The target is a YbjN domain-containing protein from Cytophagales. The site in question is a mostly helical surface, bordered by a strand and loops, where hydrophobic and charged side chains lie close together.

The target sequence: MIATANPATNKHVQNYLRGLAEEVNGKYTDYSDDTIIVTIPLSDGRYQNVKGYIIPRGDGVMLEFMSKVCKMEDYPNISLAELLELNNGLCYSKILLKDGYVEVGSSTKYELCTYDQVRYMIFEVARVADELEHRFTGADVY

The starting binder, a 113-residue nanobody: EVQLVESGGGVVQPGGSLRLSCVASRIINMLIIVAWYRQTPGNQRDWLATINLGGSTNYADSVKGRFTVSRDNAKNTVYLQMNSLRPEDTALYYCRDLIGGYWGQGTLVTVSS

Folding the sequences together gives this model.
């Protein structure tokens, strides 16, 4: 992908996401010019990292969020059918299999979304990924 | 762990209304997909309705048109509005967080004729 983002737009998005991290006493980390990490605190002292991507698309910007759950080969008892069924209930995100990993991802056009919409996307990604990770790694590892 | 607390149960006459609430104990554990169930003694829990984060809903045929599920995301709370109550609606009502599989403790609804 070679489409270029406006640097002012990227700063707008980054400020947006920094504000969200502050709202939940999380952390915002600049990973690169177009990639950030928002660390969301959850119950029992757990945290979930949500990686955000700022992707230029023609006349606008796509925001993509992703959080890794687990590597499939390490947890052979995972039911893919159950994951697909869970997807039916999700509003902003999807559970997917990518490069051998179970991930939770979400995307939106920056210009069409509200602060609350992005907030809900990040929280859905974070909560779903955390609960699935806990279910699979906690049950299988311990 | 997400702790869910149901409230709003009570005694009501047939044809009456009640509003149940389901709240998670911590706002950072935002309720994503919540379902309402009910249970009578000796029976399994029956699914009633589901609501997702965006407000999309689905209902069991037995309650469609009488029960409405809604949510207030700022309060991390899901509601079940029950109208036109009948004696057969008497049950323990539970909310369930479908992402983590967590149940609340239940709230009793009694519809007495």
């Amino acid at each position: 992908m070679i489409a270029t983002a406006n640097p002012a737009t990227n700063k707008h998005v980054q400020n947006y996401l920094r504000g969200l991290a502050e709202e939940v006493n999380g952390k915002y980390t600049d990973y690169s010019d177009d990639t950030i990490i928002v660390t969301i605190p959850l119950s029992d002292g757990r945290y979930q990292n949500v990686k955000g991507y700022i992707i230029p698309r023609g006349d606008g910007v796509m925001l993509e969020f992703m959080s890794k759950v687990c590597k499939m080969e390490d947890y052979p008892n995972i039911s893919l059918a159950e994951l697909l069924e869970l997807n039916n209930g999700l509003c902003y995100s999807k559970i997917l299999l990518k490069d051998g990993y179970v991930e939770v991802g979400s995307s939106t056009k920056y210009e069409l979304c509200t602060y609350d919409q992005v907030r809900y996307m990040i929280f859905e990604v974070a909560r779903v990924a955390d609960e699935l990770e806990h279910r699979f790694t906690g049950a299988d590892v311990y | 762990e997400v702790q869910l607390v149901e409230s709003g149960g009570g005694v009501v006459q047939p044809g009456g209304s009640l509003r149940l609430s389901c709240v998670a104990s911590r706002i950072i554990n935002m309720l994503i997909i919540v379902a309402w169930y009910r249970q009578t003694p000796g029976n399994q829990r029956d699914w009633l309705a589901t609501i997702n984060l965006g407000g999309s809903t689905n209902y069991a045929d037995s309650v469609k048109g009488r029960f409405t599920v809604s949510r207030d995301n700022a309060k991390n709370t899901v509601y079940l509005q029950m109208n036109s109550l009948r004696p057969e609606d008497t049950a323990l009502y539970y909310c369930r967080d479908l992402i983590g599989g967590y149940w609340g403790q239940g709230t009793l609804v009694t519809v007495s004729s």

All structures and binding effects here are computed predictions, not measurements. Residues are numbered sequentially along each chain, not by an antibody scheme. Every mutation is in the binder, and each variant is compared with the parent sequence, meaning the best design so far.

Are N52D, G54S and G100R tolerated without loss of affinity? In CDR2, Asn52 grazes the target's Gly89, Leu90 and Cys91, and Gly54 just reaches Cys91. In CDR3, Gly100 brushes the target's Arg127 and Glu131. No, predicted affinity falls sharply, and no reliable bound structure emerges. Such light contacts don't explain the loss, though replacing two glycines may restrict the loops' shapes.

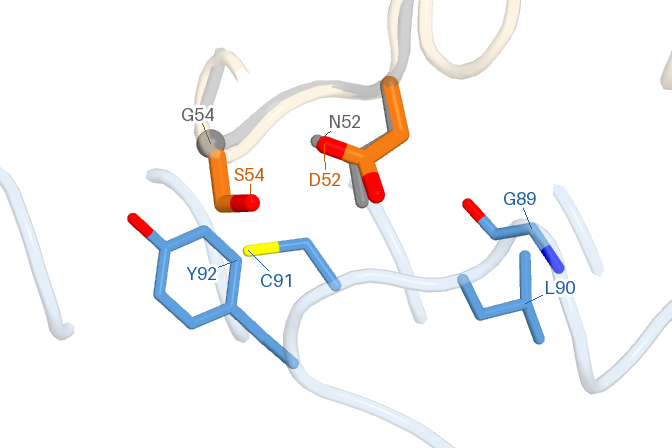
N52D and G54S on the parent's pose near target residues Gly89 to Tyr92, with old side chains gray, new ones orange and the target blue. In every panel, a dashed line is a polar contact in that particular model; the description keeps to bonds found in a majority of the models.

How do D97N and I99N alter the interaction? In CDR3, Asp97 forms a salt bridge with the target's Arg127. Ile99 rests against the target's Leu86, Val128 and Glu131, and its backbone hydrogen-bonds to Arg135. The modelled interaction is greatly diminished. Losing a charge pair and putting a polar amide on a hydrophobic patch could both contribute.

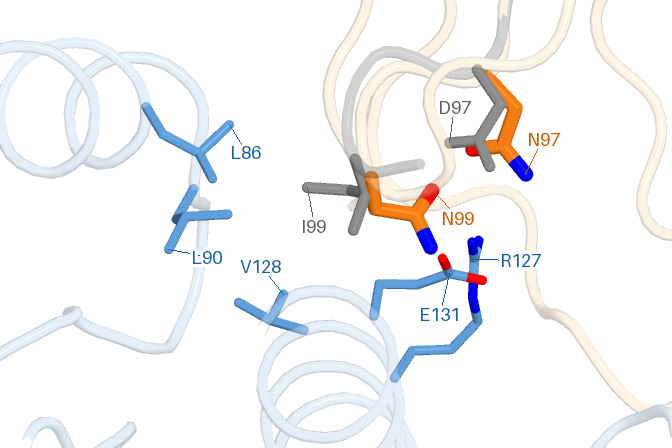
D97N and I99N on the parent's pose, with the target's Leu86, Arg127, Val128 and Glu131.

Should I99F, which replaces that same isoleucine with an aromatic residue, count as a gain-of-binding variant? No, it is predicted to lose much of its binding. The larger ring may not fit with the loops as they stand in this parent sequence, but there is no dependable pose to check.

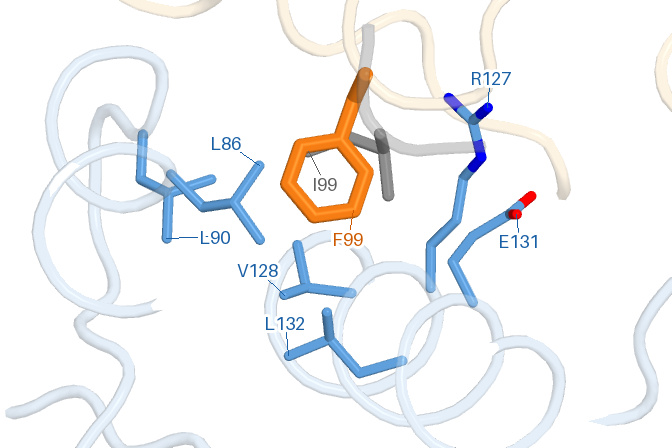
I99F among the target's Leu86, Leu90, Val128 and Leu132.

Is I28T expected to be worse at binding than the parent sequence? Ile28, in CDR1, leans on the target's Leu42. No, it is predicted to be better, and it becomes the new parent sequence. Thr28 nestles against the target's Val24, Ile40 and Phe123 and hydrogen-bonds to the backbone of Pro41. Threonine probably suits this spot because it offers both a methyl group for the hydrophobic neighbors and a hydroxyl for the strand's backbone.

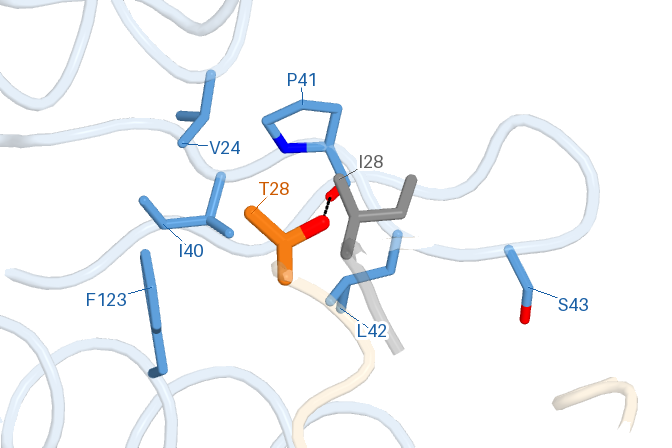
I28T with the target's Val24, Ile40, Pro41, Leu42 and Phe123.

What's the binding verdict on I27Y, I33V and Y102H? In CDR1, Ile27 skims the target's Arg119 and Phe123, and Ile33 sits against Gly89. In CDR3, Tyr102 lies against the target's Glu131 and hydrogen-bonds to it. The verdict is unfavorable, with far weaker predicted binding. Added bulk at 27 or shorter side chains at 33 and 102 could be responsible.

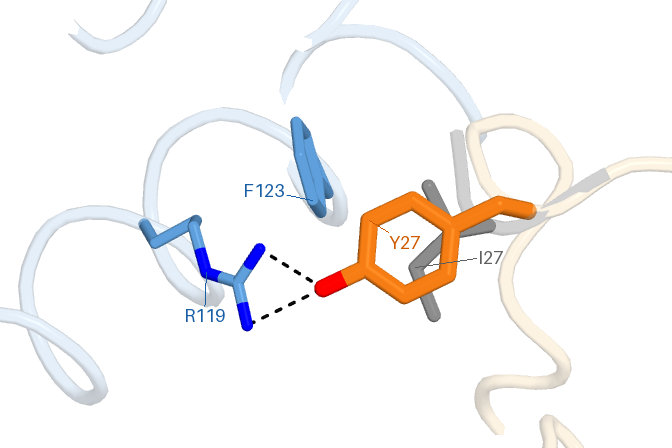
I27Y beside the target's Arg119 and Phe123.

What's the effect of I33N, L53F and I99F? Ile33 touches the target's Gly89, Leu53 in CDR2 meets its Cys91, Tyr92 and Glu124, and Ile99 still covers its Leu86, Val128 and Glu131. Positive, the prediction says, and all three mutations are carried forward.

Asn33 hydrogen-bonds to the backbone of Gly89, and Phe53 trades the Glu124 contact for the target's aromatic Tyr120. Phe99 keeps the isoleucine's contacts and adds the target's Leu90 and Leu132, apparently filling the hydrophobic patch more completely. Elsewhere, the binder's Asn29, Met30 and Ile32 gain contacts while its Glu1 and Asn73 lose some. Since I99F alone fared badly, the ring seems to depend on its companions or on the earlier I28T, and no single mutation can take the credit.

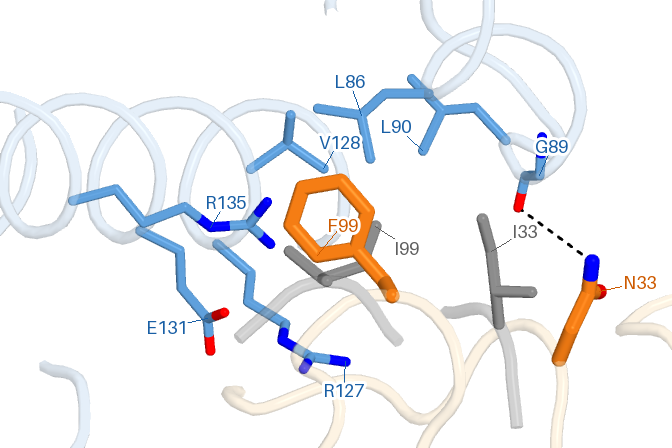
I99F and I33N with the target's Leu86, Gly89, Leu90, Val128 and Glu131.

Is D97S, at the aspartate that pairs with the target's Arg127, tolerated without loss of affinity? No, computed affinity drops steeply. Serine is short and neutral, so the missing salt bridge is the likely cause.

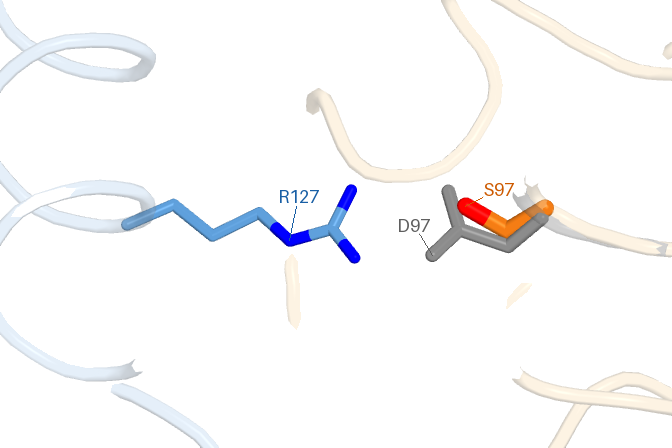
D97S on the parent's pose, beside the target's Arg127.

How does D97Y, which puts a large side chain at that same salt bridge, alter the interaction? The predicted interaction is much diminished. Tyrosine can in principle stack against arginine, but with small and large neutral replacements both losing, the negative charge appears to be what matters.

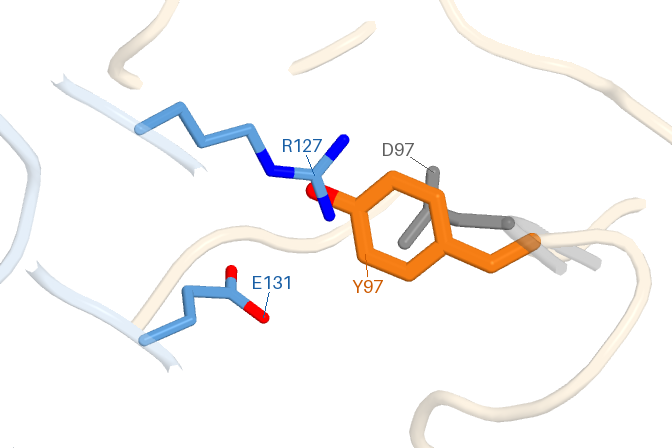
D97Y on the parent's pose, with the target's Arg127 and Glu131.

Do R26V and I32Y make a gain-of-binding variant? Both sit in CDR1, where Arg26 lies along the target's Pro41 and Leu42, and Ile32 presses on its Leu90 and Glu124. No, a large loss of binding is predicted. Tyrosine may be too bulky for the space at 32, although the change at 26 can't be ruled out.

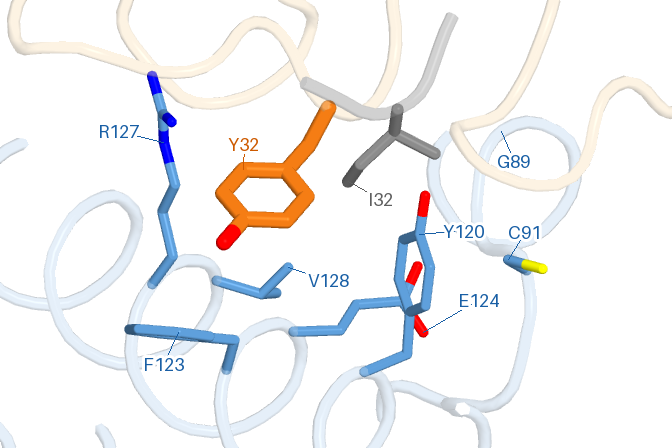
I32Y among the target's Gly89, Cys91, Glu124 and Arg127.

Is the variant with N29D, I32D and N33S worse than the parent sequence? Asn29 touches the target's Leu42 and hydrogen-bonds to Ser43, Ile32 meets its Leu90 and Glu124, and Asn33 bonds to its Gly89 backbone. Yes, modelled binding is far worse. One plausible culprit is Asp32, which would replace a hydrophobic contact with a negative charge near the target's Glu124.

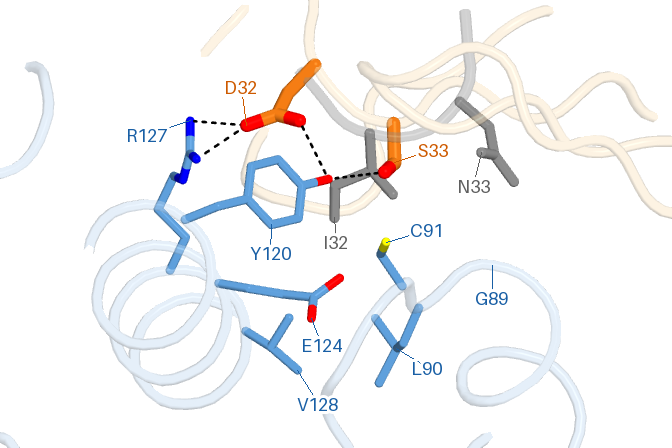
I32D and N33S with the target's Gly89, Leu90, Glu124 and Arg127.

What's the verdict on T28L with F53L? Thr28 holds the target's Pro41 backbone amid Val24, Ile40 and Phe123, while Phe53 contacts its Cys91, Tyr92 and Tyr120. It is unfavorable, as binding is expected to be much weaker. Leucine at 28 has no hydroxyl to offer, and leucine at 53 gives up the ring, so either could hurt.

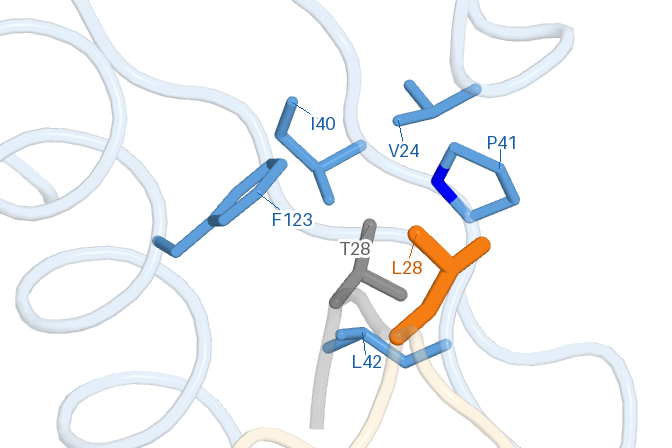
T28L with the target's Val24, Ile40, Pro41 and Phe123.

What do M30Y and Y102P do to binding? Met30, in CDR1, lies across the target's Tyr120, Phe123 and Glu124, with a backbone hydrogen bond to Arg127. Tyr102 rests on the target's Glu131. The predicted effect is negative, and strongly so. A rigid ring may not fit where flexible methionine does, and proline could distort the end of CDR3.

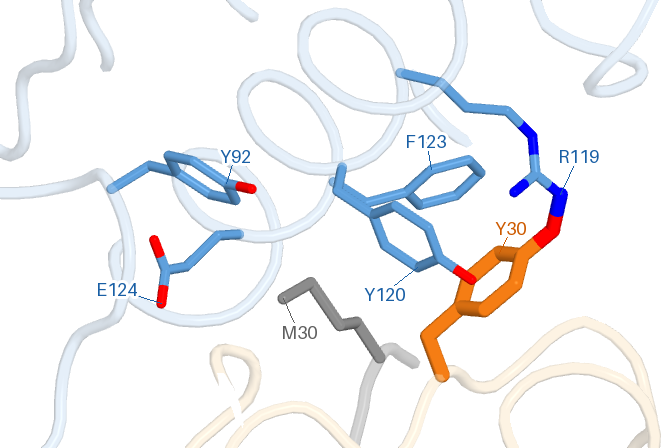
M30Y near the target's Tyr120, Phe123 and Glu124.

Can the binder take I32R, G100S and Y102R without losing affinity? Ile32 contacts the target's Leu90 and Glu124, Gly100 only brushes its Arg127, Glu131 and Arg135, and Tyr102 leans on Glu131. No, predicted affinity is far lower. Although the target has glutamates nearby, the new arginines might disrupt packing and be repelled by its Arg127.

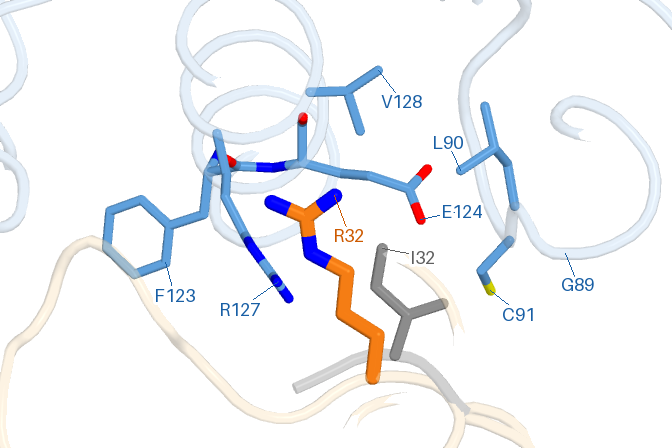
I32R on the parent's pose, among the target's Leu90, Glu124 and Arg127.

How does Y102D alone, at the tyrosine resting on the target's Glu131, change the interaction? The computed interaction is greatly weakened. The mutation removes the ring and would put one acid next to another, so lost packing and repulsion are both likely.

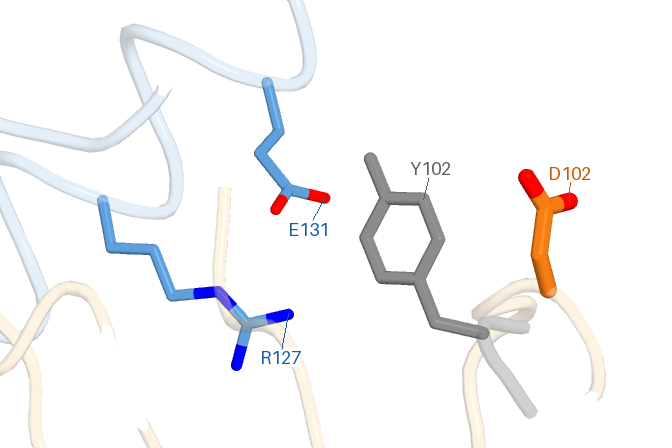
Y102D on the parent's pose, with the target's Arg127 and Glu131.

Should R26I with N29D be considered a gain-of-binding variant? Arg26 lies along the target's Pro41 and Leu42, while Asn29 touches Leu42 and hydrogen-bonds to both the backbone and side chain of Ser43. Yes, it gains predicted binding, and both mutations join the parent sequence.

Ile26 now sits against the target's Ser43, and Asp29 keeps the hydrogen bonds there. In the binder's framework, Glu1 regains a backbone hydrogen bond to Ser43, and Val2 reaches the target's Arg127. The pair may help the binder's N-terminus settle, though their separate roles are unknown. Asp29 is evidently acceptable here, which suggests that the earlier loss involving N29D owed more to positions 32 and 33.

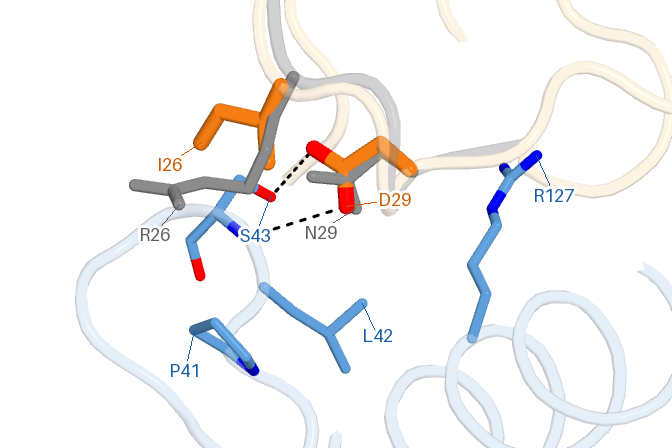
R26I and N29D with the target's Pro41, Leu42, Ser43 and Arg127.

Is the variant with D29N, I32E and F99S predicted to bind worse than the parent sequence? Asp29 bonds to the target's Ser43, Ile32 meets its Leu90 and Glu124, and Phe99 covers its patch around Leu86 and Val128. Yes, its computed binding is far worse. Asparagine served at 29 before, so the likelier causes are an acid near the target's Glu124 and a serine too small and polar for the patch.

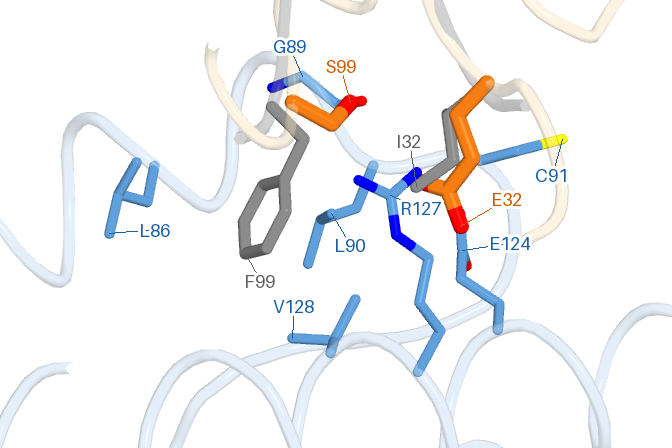
F99S and I32E on the parent's pose, with the target's Leu86, Leu90, Glu124 and Val128.

The best design overall carries R26I, I28T, N29D, I33N, L53F and I99F. Its interface is modelled with confidence, and it is predicted to bind far better than the starting nanobody.

Its sequence: EVQLVESGGGVVQPGGSLRLSCVASIITDMLINVAWYRQTPGNQRDWLATINFGGSTNYADSVKGRFTVSRDNAKNTVYLQMNSLRPEDTALYYCRDLFGGYWGQGTLVTVSS

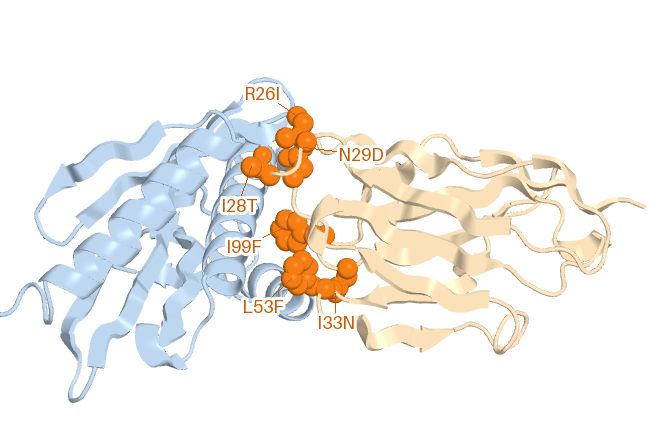
The whole final complex, with the target pale blue, the binder pale orange and side chains that differ from the start as orange spheres.

So what does this target want from a binder? Along its strand, the predictions favor compact hydrogen-bonding side chains: threonine at binder position 28 for the Pro41 backbone and its hydrophobic surroundings, and aspartate or asparagine at 29 for Ser43, with the best result coming from Asp29 paired with Ile26. Against the helices, they favor the binder's Asp97 opposite Arg127 and its Tyr102 on Glu131, both supported by single mutations.

The rest is largely hydrophobic, carried by the binder's Met30, Ile32, Phe53 and Phe99, though that evidence comes from combined changes. Phe99 is favored only in context, here alongside Thr28, Asn33 and Phe53. The predictions argue against neutralizing 97 or placing an acid at 102 and, more tentatively, against small polar residues at 99 and charged or bulky ones at 32.